# Nanobody substitutions against a bacterial ABM domain-containing protein

The target is a bacterial ABM domain-containing protein.

Target sequence: MLNIDTKQLLVVNHFEITENSQASVEALFTASEARKSLKHAVLYKGLSDNRYVLLYEVADFAEWQAKLESAAYREFVQELTPYLASDFHQEIAGLVEAVRDRETLAPTTPFMQLRHIEVPLSGIEPYLDWRRRRIFEYVKKNDLVGSFLAFHSVVSTTPGVLFVVEFSHDPVEYRNSFLTPEYQVIIKEAGHDHIKGGLNTVEYQLAVAPLALQSSH

Starting nanobody, numbered sequentially along the chain: QVQLVESGGGLVQPGGSLRLSCAASGFTSRIRIMAWFRQAPGKEREGVSWLALIGGTTTYVDSVKDRFTISRHNANNTVYLQMNMLKPEDTAIYYCAATGNDIIYPFDMFYKYWGQGTQVTVSS

Co-folded model of the target and the binder:
Amino acid sequence: MLNIDTKQLLVVNHFEITENSQASVEALFTASEARKSLKHAVLYKGLSDNRYVLLYEVADFAEWQAKLESAAYREFVQELTPYLASDFHQEIAGLVEAVRDRETLAPTTPFMQLRHIEVPLSGIEPYLDWRRRRIFEYVKKNDLVGSFLAFHSVVSTTPGVLFVVEFSHDPVEYRNSFLTPEYQVIIKEAGHDHIKGGLNTVEYQLAVAPLALQSSH
Amino acid sequence: QVQLVESGGGLVQPGGSLRLSCAASGFTSRIRIMAWFRQAPGKEREGVSWLALIGGTTTYVDSVKDRFTISRHNANNTVYLQMNMLKPEDTAIYYCAATGNDIIYPFDMFYKYWGQGTQVTVSS
């Protein structure tokens, strides 16, 4: 059964920046009131390109609406706009299950992988059962995986399955851990039996860490 | 839009060599992995070799290991497949493929961009 936790939501903004704007964008976010007001807000960047991902948490859609309407958020997006080479894309997802858990939904490690997967909803129950027996058992055995959270979109036009995976090891070493025959058989099963249109898997490095997790509880 | 153009196919005797090239153009900054696939008559398209453009990791299907070498020209998105010690069972249409995935997936269903293919025939 696809059970999406809507009591804590992950918001993910994807965007690209213009050439040579990395330092300006990271300084802008670091100094912004948005970073202070968005829960666990963190900025990741592509390993060798101009793609960025902003992640933060909201308790529900009412809070998300309030953040979008806030002066802090609007000012941040307005100040970011001259550096954007793309739209400021958004998706919102709720946690379905944690394969290797952590304290927050938003990542904090040196590296993060986002994986988007299209699974037709008519086949979702067989897919969920299969992924728990196959992909997730592999993940539990791969000690290079720091955390692995499986989400499903609640607001998006992108593929509905989203994995947010954290790791701290060298990205080449991490990537090579997926070249094993065991994993490749599992991925072939995914593509033949469950997934429509393939996978979108992109890795990012930490650009601006979240503020220290503490002020109020 | 990414466009891939293969070249270098042809007819060769067993034991011979060929070098395939694949030039990528368009929005190539989003390409992360370039790969060679092949399809023999009556068979499914199968992966042959893969190159991660970041980090330079290469991998090969077992049947071509130590005979084929994938490489890239510096500073551009052109890759080569050097095929040595060719056998009749290497006869196929060879396709260049590319993906924005950072992970090497060996199966054609995970590749977004494809060339038209180039014929390699190994015949005694």
């Amino acid at each position: 059964m696809l059970n999406i936790d809507t009591k804590q939501l992950l918001v993910v903004n994807h965007f690209e920046i213009t050439e040579n704007s990395q330092a300006s964008v990271e300084a802008l976010f670091t100094a912004s009131e948005a970073r202070k007001s968005l829960k666990h807000a963190v900025l990741y960047k592509g390993l060798s390109d101009n793609r960025y991902v902003l992640l933060y948490e909201v308790a529900d859609f009412a809070e998300w609406q309030a953040k979008l309407e806030s002066a802090a958020y609007r000012e941040f997006v307005q100040e970011l706009t001259p550096y954007l080479a793309s739209d400021f894309h958004q998706e919102i997802a709720g946690l379905v299950e944690a394969v290797r858990d952590r304290e927050t939904l938003a990542p904090t490690t040196p590296f993060m992988q986002l994986r988007h997967i299209e699974v037709p909803l008519s086949g979702i129950e067989p897919y969920l059962d299969w992924r728990r027996r196959r992909i997730f058992e592999y993940v539990k055995k791969n000690d290079l995986v720091g955390s692995f959270l499986a989400f499903h979109s609640v607001v998006s036009t992108t593929p509905g399955v989203l994995f947010v995976v954290e790791f701290s090891h060298d990205p080449v070493e991490y990537r090579n851990s997926f070249l094993t025959p065991e994993y490749q058989v599992i991925i072939k099963e995914a593509g033949h039996d469950h997934i429509k249109g393939g996978l979108n898997t992109v890795e990012y490095q930490l650009a601006v860490a979240p503020l220290a997790l503490q002020s109020s509880h | 839009q990414v466009q891939l153009v293969e070249s270098g196919g042809g007819l060769v005797q067993p034991g011979g060599s060929l070098r395939l090239s694949c030039a990528a153009s368009g929005f190539t900054s989003r390409i992360r992995i370039m790969a060679w696939f092949r399809q023999a008559p009556g068979k499914e398209r199968e992966g042959v070799s893969w190159l991660a453009l970041i980090g330079g990791t290469t991998t090969y299907v077992d049947s071509v290991k130590d005979r084929f070498t994938i490489s890239r020209h510096n500073a551009n998105n052109t890759v080569y497949l050097q095929m040595n010690m060719l056998k009749p069972e290497d006869t196929a249409i060879y396709y260049c493929a590319a993906t924005g995935n950072d992970i090497i997936y060996p199966f054609d269903m995970f590749y977004k961009y494809w060339g038209q293919g180039t014929q390699v025939t190994v015949s005694s």

Every structure and binding outcome here was computed, and nothing was measured experimentally.

## R to Y at position 30

Changing R to Y at position 30, in CDR1, was predicted to leave binding about the same. The arginine had formed a salt bridge with target E16, whereas the tyrosine hydrogen-bonded to E16 and lay against both it and target R51. Elsewhere, binder M109 gained contact with target H192, and binder D102 lost its salt bridge to target R175. These changes may have balanced out, and the starting design remained the baseline.

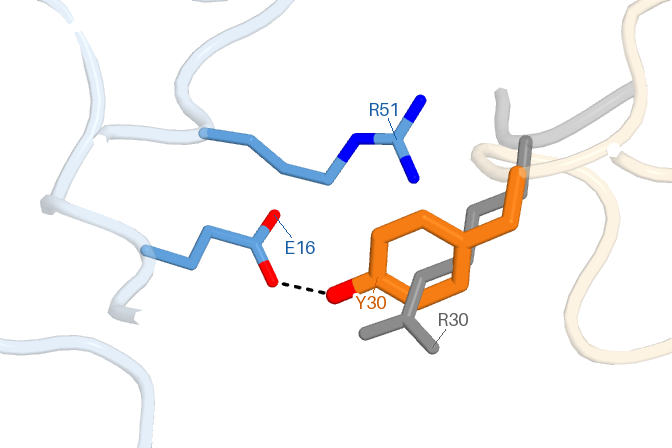
R to Y at position 30 near target E16 and R51, with the old side chain gray, the new one orange and target residues blue. Throughout, dashed lines are the polar contacts of just the one model drawn; the text goes by what most predictions agree on, which may be fewer bonds.

## D to L at position 102

The variant with D to L at position 102, in CDR3, was expected to be a much weaker binder. The aspartate had paired with target R175, rested against V202 and hydrogen-bonded to the backbone of E203, while its own backbone bonded to R175 and T201. With leucine, no reliable binding pose emerged. A branched hydrocarbon probably could not stand in for a carboxylate in such polar surroundings.

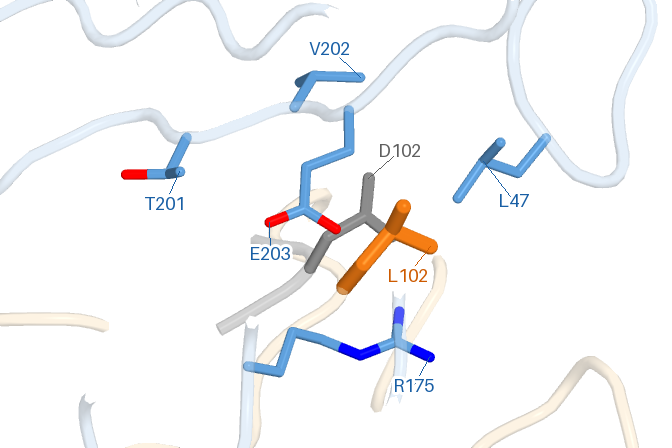
D to L at position 102, with target R175, T201, V202 and E203.

## I to E at position 103

Substituting I to E at position 103, in CDR3, was predicted to improve binding. Isoleucine had simply leaned on target R175 and T201. Glutamate kept the T201 contact, formed a salt bridge with target R115 and hydrogen-bonded to Q113 and Y183, apparently satisfying polar groups that a hydrocarbon could not.

The gain came even though binder D102 lost its salt bridge to target R175 and binder R32 no longer packed against target D49. This variant became the baseline.

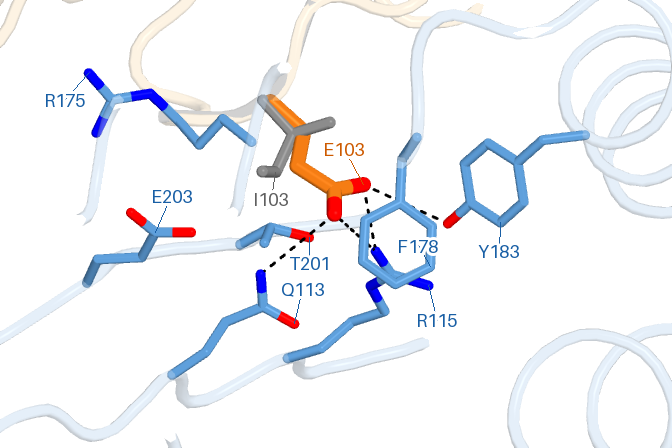
I to E at position 103, with target Q113, R115, R175, Y183 and T201.

## R to S at position 30

With R to S at position 30, the nanobody was expected to be a weaker binder than the new baseline. Arginine had paired with target E16 and packed against R51 despite their like charges, but serine made no lasting contact. Since tyrosine had been tolerated earlier, reach probably mattered more here than positive charge.

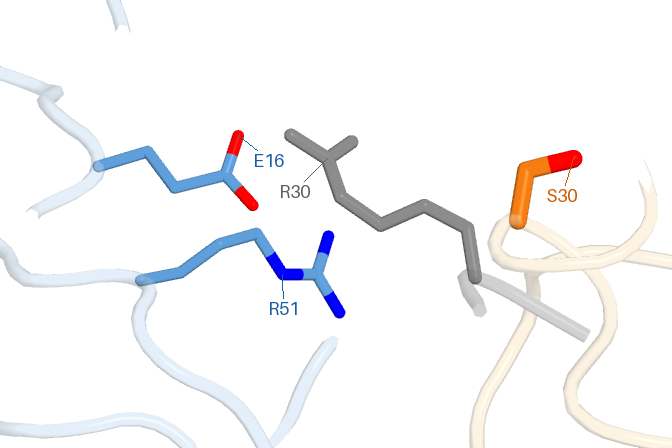
R to S at position 30, beside target E16 and R51.

## N to V at position 101

The N to V substitution at position 101, in CDR3, was predicted to impair binding. Asparagine had hydrogen-bonded to the backbone of target T201, in a strand, and valine could only rest against that residue. Binder T57 gained a hydrogen bond to target R175 and binder F110 reached target G198, but these apparently did not make up for losing the amide.

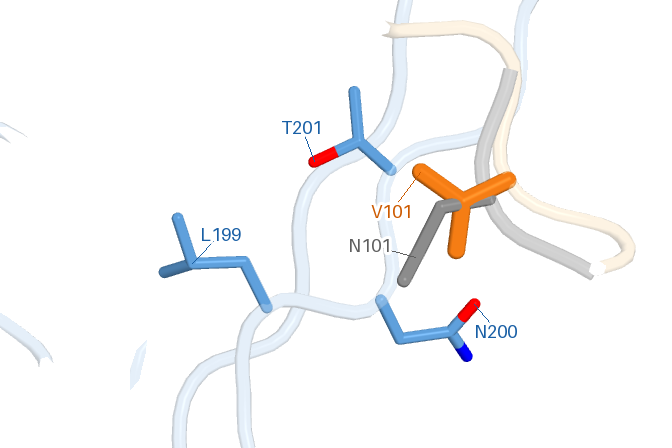
N to V at position 101, alongside target L199, N200 and T201.

## F to D at position 107

Going from F to D at position 107, in CDR3, made no appreciable difference to predicted binding. Both side chains lay against target K188, so the aromatic ring seemed dispensable. The acid formed no salt bridge with that lysine, and the baseline kept its phenylalanine.

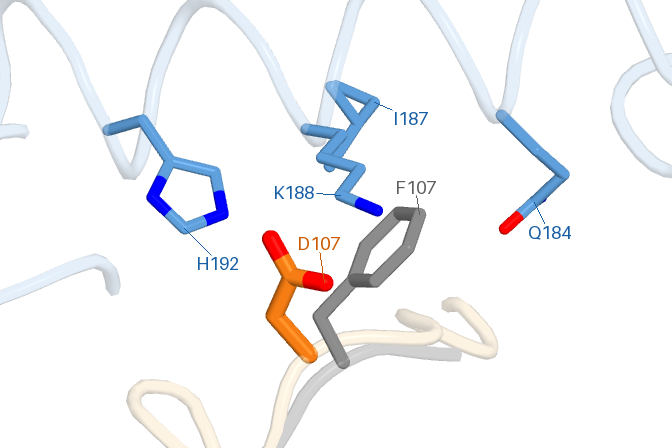
F to D at position 107, with target Q184, I187, K188 and H192.

## T to Y at position 57

T to Y at position 57, in CDR2, was predicted to impair binding severely. Threonine had only grazed target V172, N176 and L179, whereas tyrosine pressed against R175 and L179. Binder D102 regained its salt bridge to R175, but binder I54 lost its backbone hydrogen bond to that residue. The large ring may have disturbed how CDR2 sat against this helix.

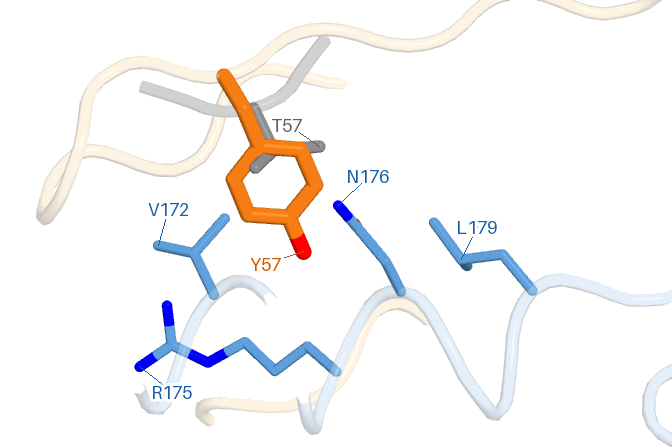
T to Y at position 57, facing target V172, R175, N176 and L179.

## M to Y at position 109

A variant carrying M to Y at position 109, in CDR3, was expected to be a far weaker binder. Methionine had rested on target G191. Tyrosine did too, and added a hydrogen bond to the backbone of target I187, while binder R30 lost its packing against target R51. The contacts did not explain so large a drop, though a rigid ring may have fitted the helix surface less well than a flexible chain.

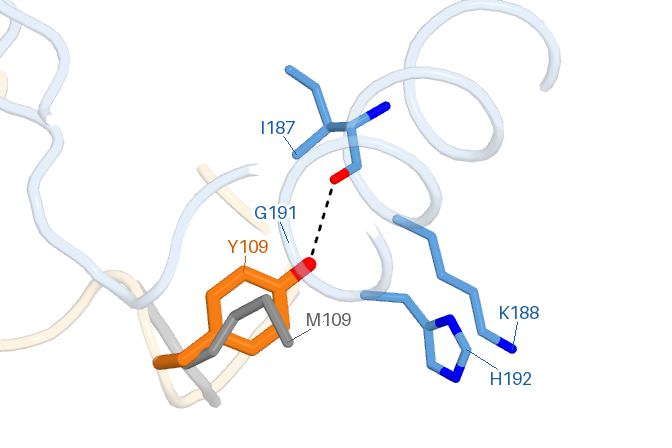
M to Y at position 109, with target I187, K188, G191 and H192.

## F to T at position 110

Predicted binding was greatly impaired by F to T at position 110, in CDR3. Phenylalanine had covered target I187 and L199, and the threonine variant could not be placed on the target with confidence. A short, partly polar side chain was probably unable to bridge this hydrophobic patch between helix and strand.

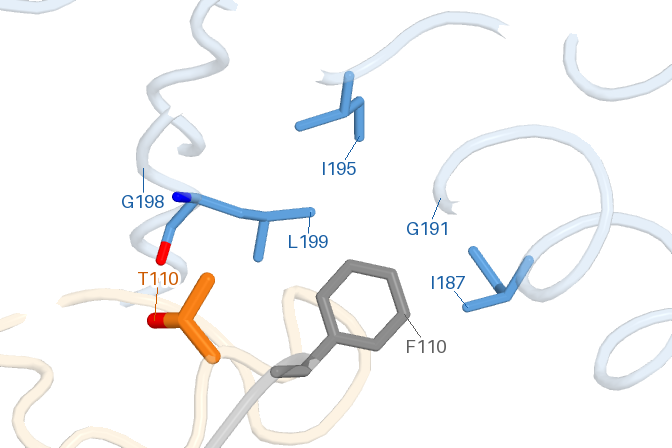
F to T at position 110, with the variant laid onto the earlier design's pose near target I187, G191 and L199.

## F to W at position 107

The F to W substitution at position 107 gave what was expected to be a much weaker binder. The nanobody adopted a different pose, with tryptophan against target G198 and L199 instead of the K188 that phenylalanine had touched. Because the smaller aspartate had been tolerated, the larger ring system may have been too bulky for the original arrangement.

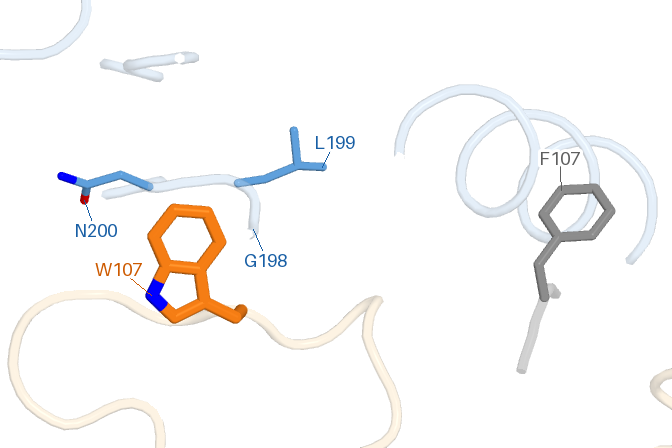
F to W at position 107, with the old binder laid onto the new pose near target G198, L199 and N200.

## N to S at position 101

Changing N to S at position 101 was predicted to impair binding sharply. Like asparagine, serine hydrogen-bonded to the backbone of target T201. It also packed against that residue, and binder F110 gained contact with target G191, so the contacts did not account for the loss. Taken with the valine result, this suggested a need for asparagine's particular length and shape, beyond just a hydrogen bond.

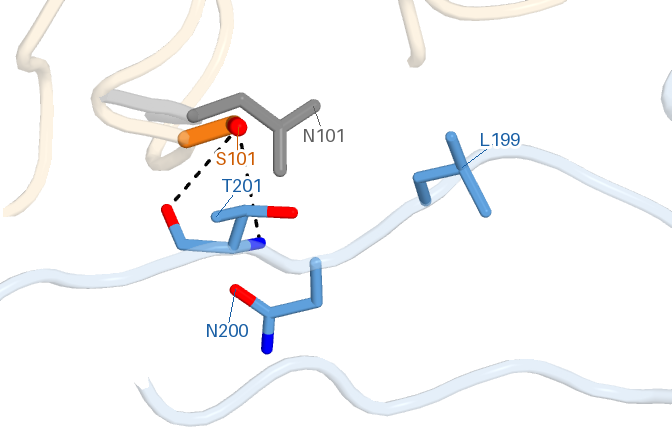
N to S at position 101, next to target L199, N200 and T201.

## T to G at position 57

With T to G at position 57, the variant was expected to be a far weaker binder. Threonine's light touch on target V172, N176 and L179 disappeared, although binder D102 recovered its salt bridge to target R175 and binder E103 packed against target Y183. Such a faint contact hardly explained the drop. As both glycine and tyrosine fared poorly, threonine may have helped hold CDR2 in shape.

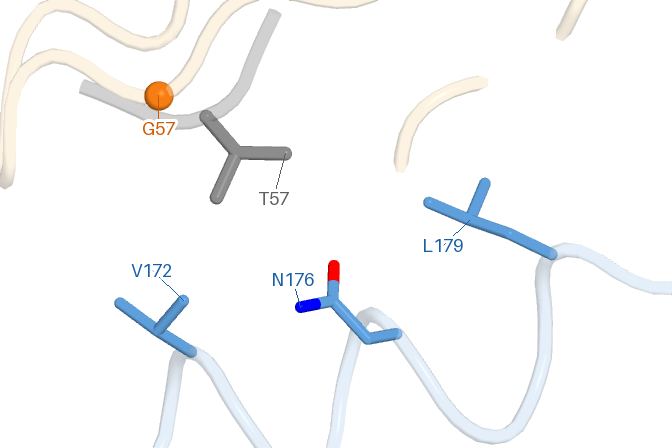
T to G at position 57, opposite target V172, N176 and L179.

## D to E at position 102

Even with the charge preserved, D to E at position 102 was predicted to impair binding. Glutamate kept the backbone hydrogen bonds to target R175 and T201 and added a salt bridge with R175. However, it lost aspartate's hydrogen bond to the backbone of target E203 and brought its charge close to that acidic residue. Along with the leucine result, this pointed to a site suited to a short carboxylate.

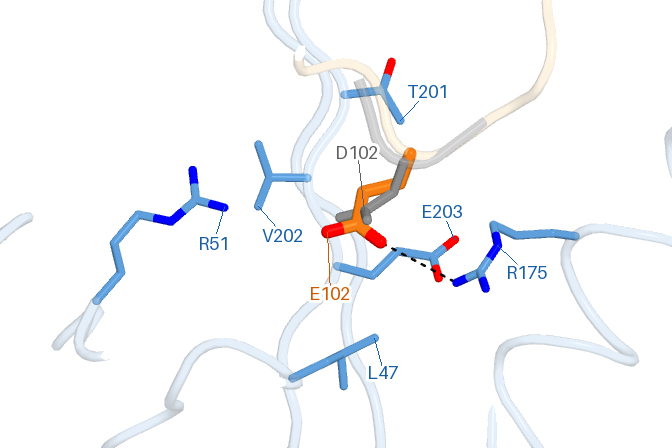
D to E at position 102, with target R175, T201, V202 and E203.

## R to K at position 32

R to K at position 32, in CDR1, left predicted binding essentially unchanged. Both side chains formed a salt bridge with target D49 while sitting near the like-charged R51, and in the variant binder T57 gained a hydrogen bond to target R175. Either positive group appeared adequate, and the baseline retained arginine.

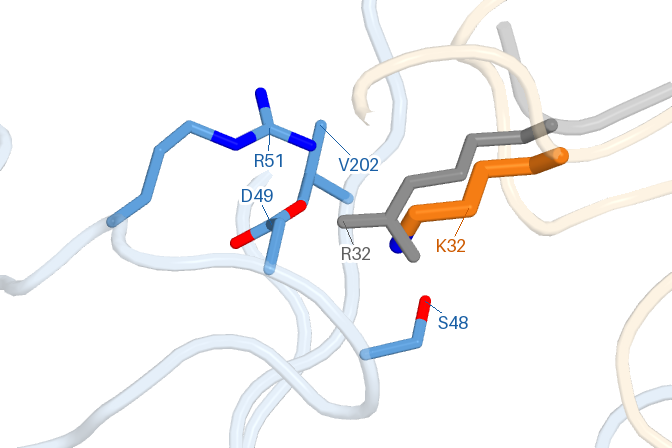
R to K at position 32, near target S48, D49 and R51.

## M to S at position 109

The M to S substitution at position 109 was predicted to impair binding heavily. Serine gave up methionine's contact with target G191 and only brushed G197. Binder P106 also lost contact with target Q184, as did binder F110 with target I187. With tyrosine faring poorly too, methionine's long, flexible, nonpolar chain may have helped seat this stretch of CDR3.

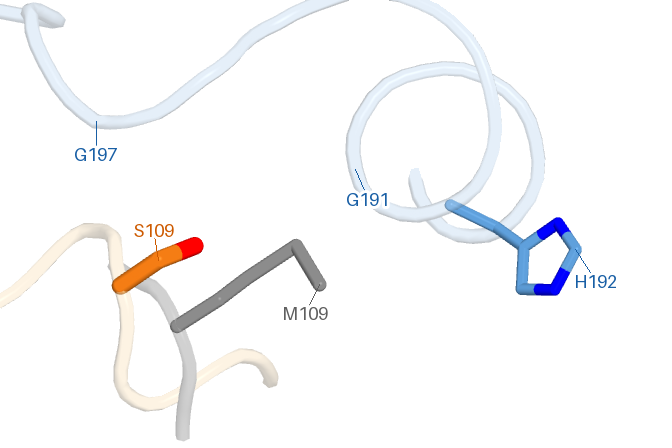
M to S at position 109, with target G191, H192 and G197.

## P to F at position 106

The variant with P to F at position 106, in CDR3, was expected to be a stronger binder. Proline had touched only target Q184. Phenylalanine kept that contact, extended to target L179 and made a backbone hydrogen bond to Q184. Binder I104 also gained a backbone bond to Q184, while binder T59 reached target L179 and binder F110 reached target G191.

The ring probably helped by covering the leucine, and replacing proline also supplied a backbone NH and may have let the loop settle closer. This variant became the baseline.

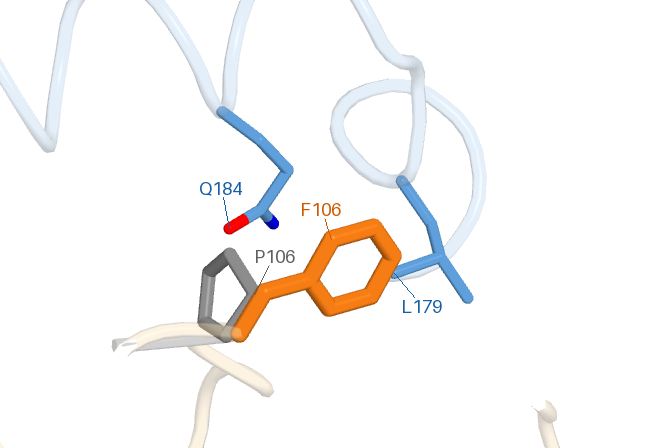
P to F at position 106, with target L179 and Q184.

## The final design

The best design combined I to E at position 103 with P to F at position 106. It was expected to be a much stronger binder than the starting nanobody, and its interface was modelled with confidence.

Final sequence: QVQLVESGGGLVQPGGSLRLSCAASGFTSRIRIMAWFRQAPGKEREGVSWLALIGGTTTYVDSVKDRFTISRHNANNTVYLQMNMLKPEDTAIYYCAATGNDEIYFFDMFYKYWGQGTQVTVSS

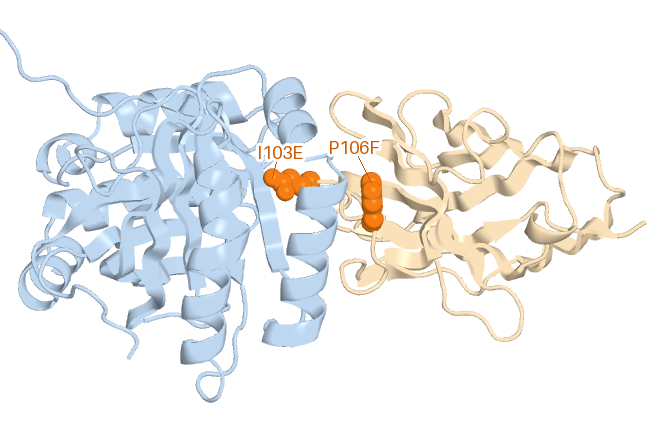
The whole final complex, with the target pale blue, the binder pale orange and the side chains that differ from the start as orange spheres.

## What the predictions favor against this target

CDR3 carried most of the modelled interface, and its polar segment favored precisely sized side chains. That meant asparagine at 101 against the backbone of target L199 and T201, aspartate at 102 beside the backbone of E203, and glutamate at 103 reaching target R115, Q113 and Y183. Binder I104 and Y105 also made contacts but were never varied.

Further along, the predictions favored nonpolar coverage: phenylalanine at 106 on target L179 and Q184, methionine at 109 on G191, and phenylalanine at 110 across I187 and L199. Position 107 accepted phenylalanine or aspartate. Outside CDR3, they favored threonine at 57, arginine or lysine at 32 opposite target D49, and a residue at 30 long enough to reach target E16.

They argued against large aromatics at 57 and 109, tryptophan at 107, shrinking 30, 57, 109 or 110, and the replacements tried at 101 and 102. An extra bond was no guarantee of better predicted binding, as several variants that restored the salt bridge to target R175 were still expected to be weaker binders.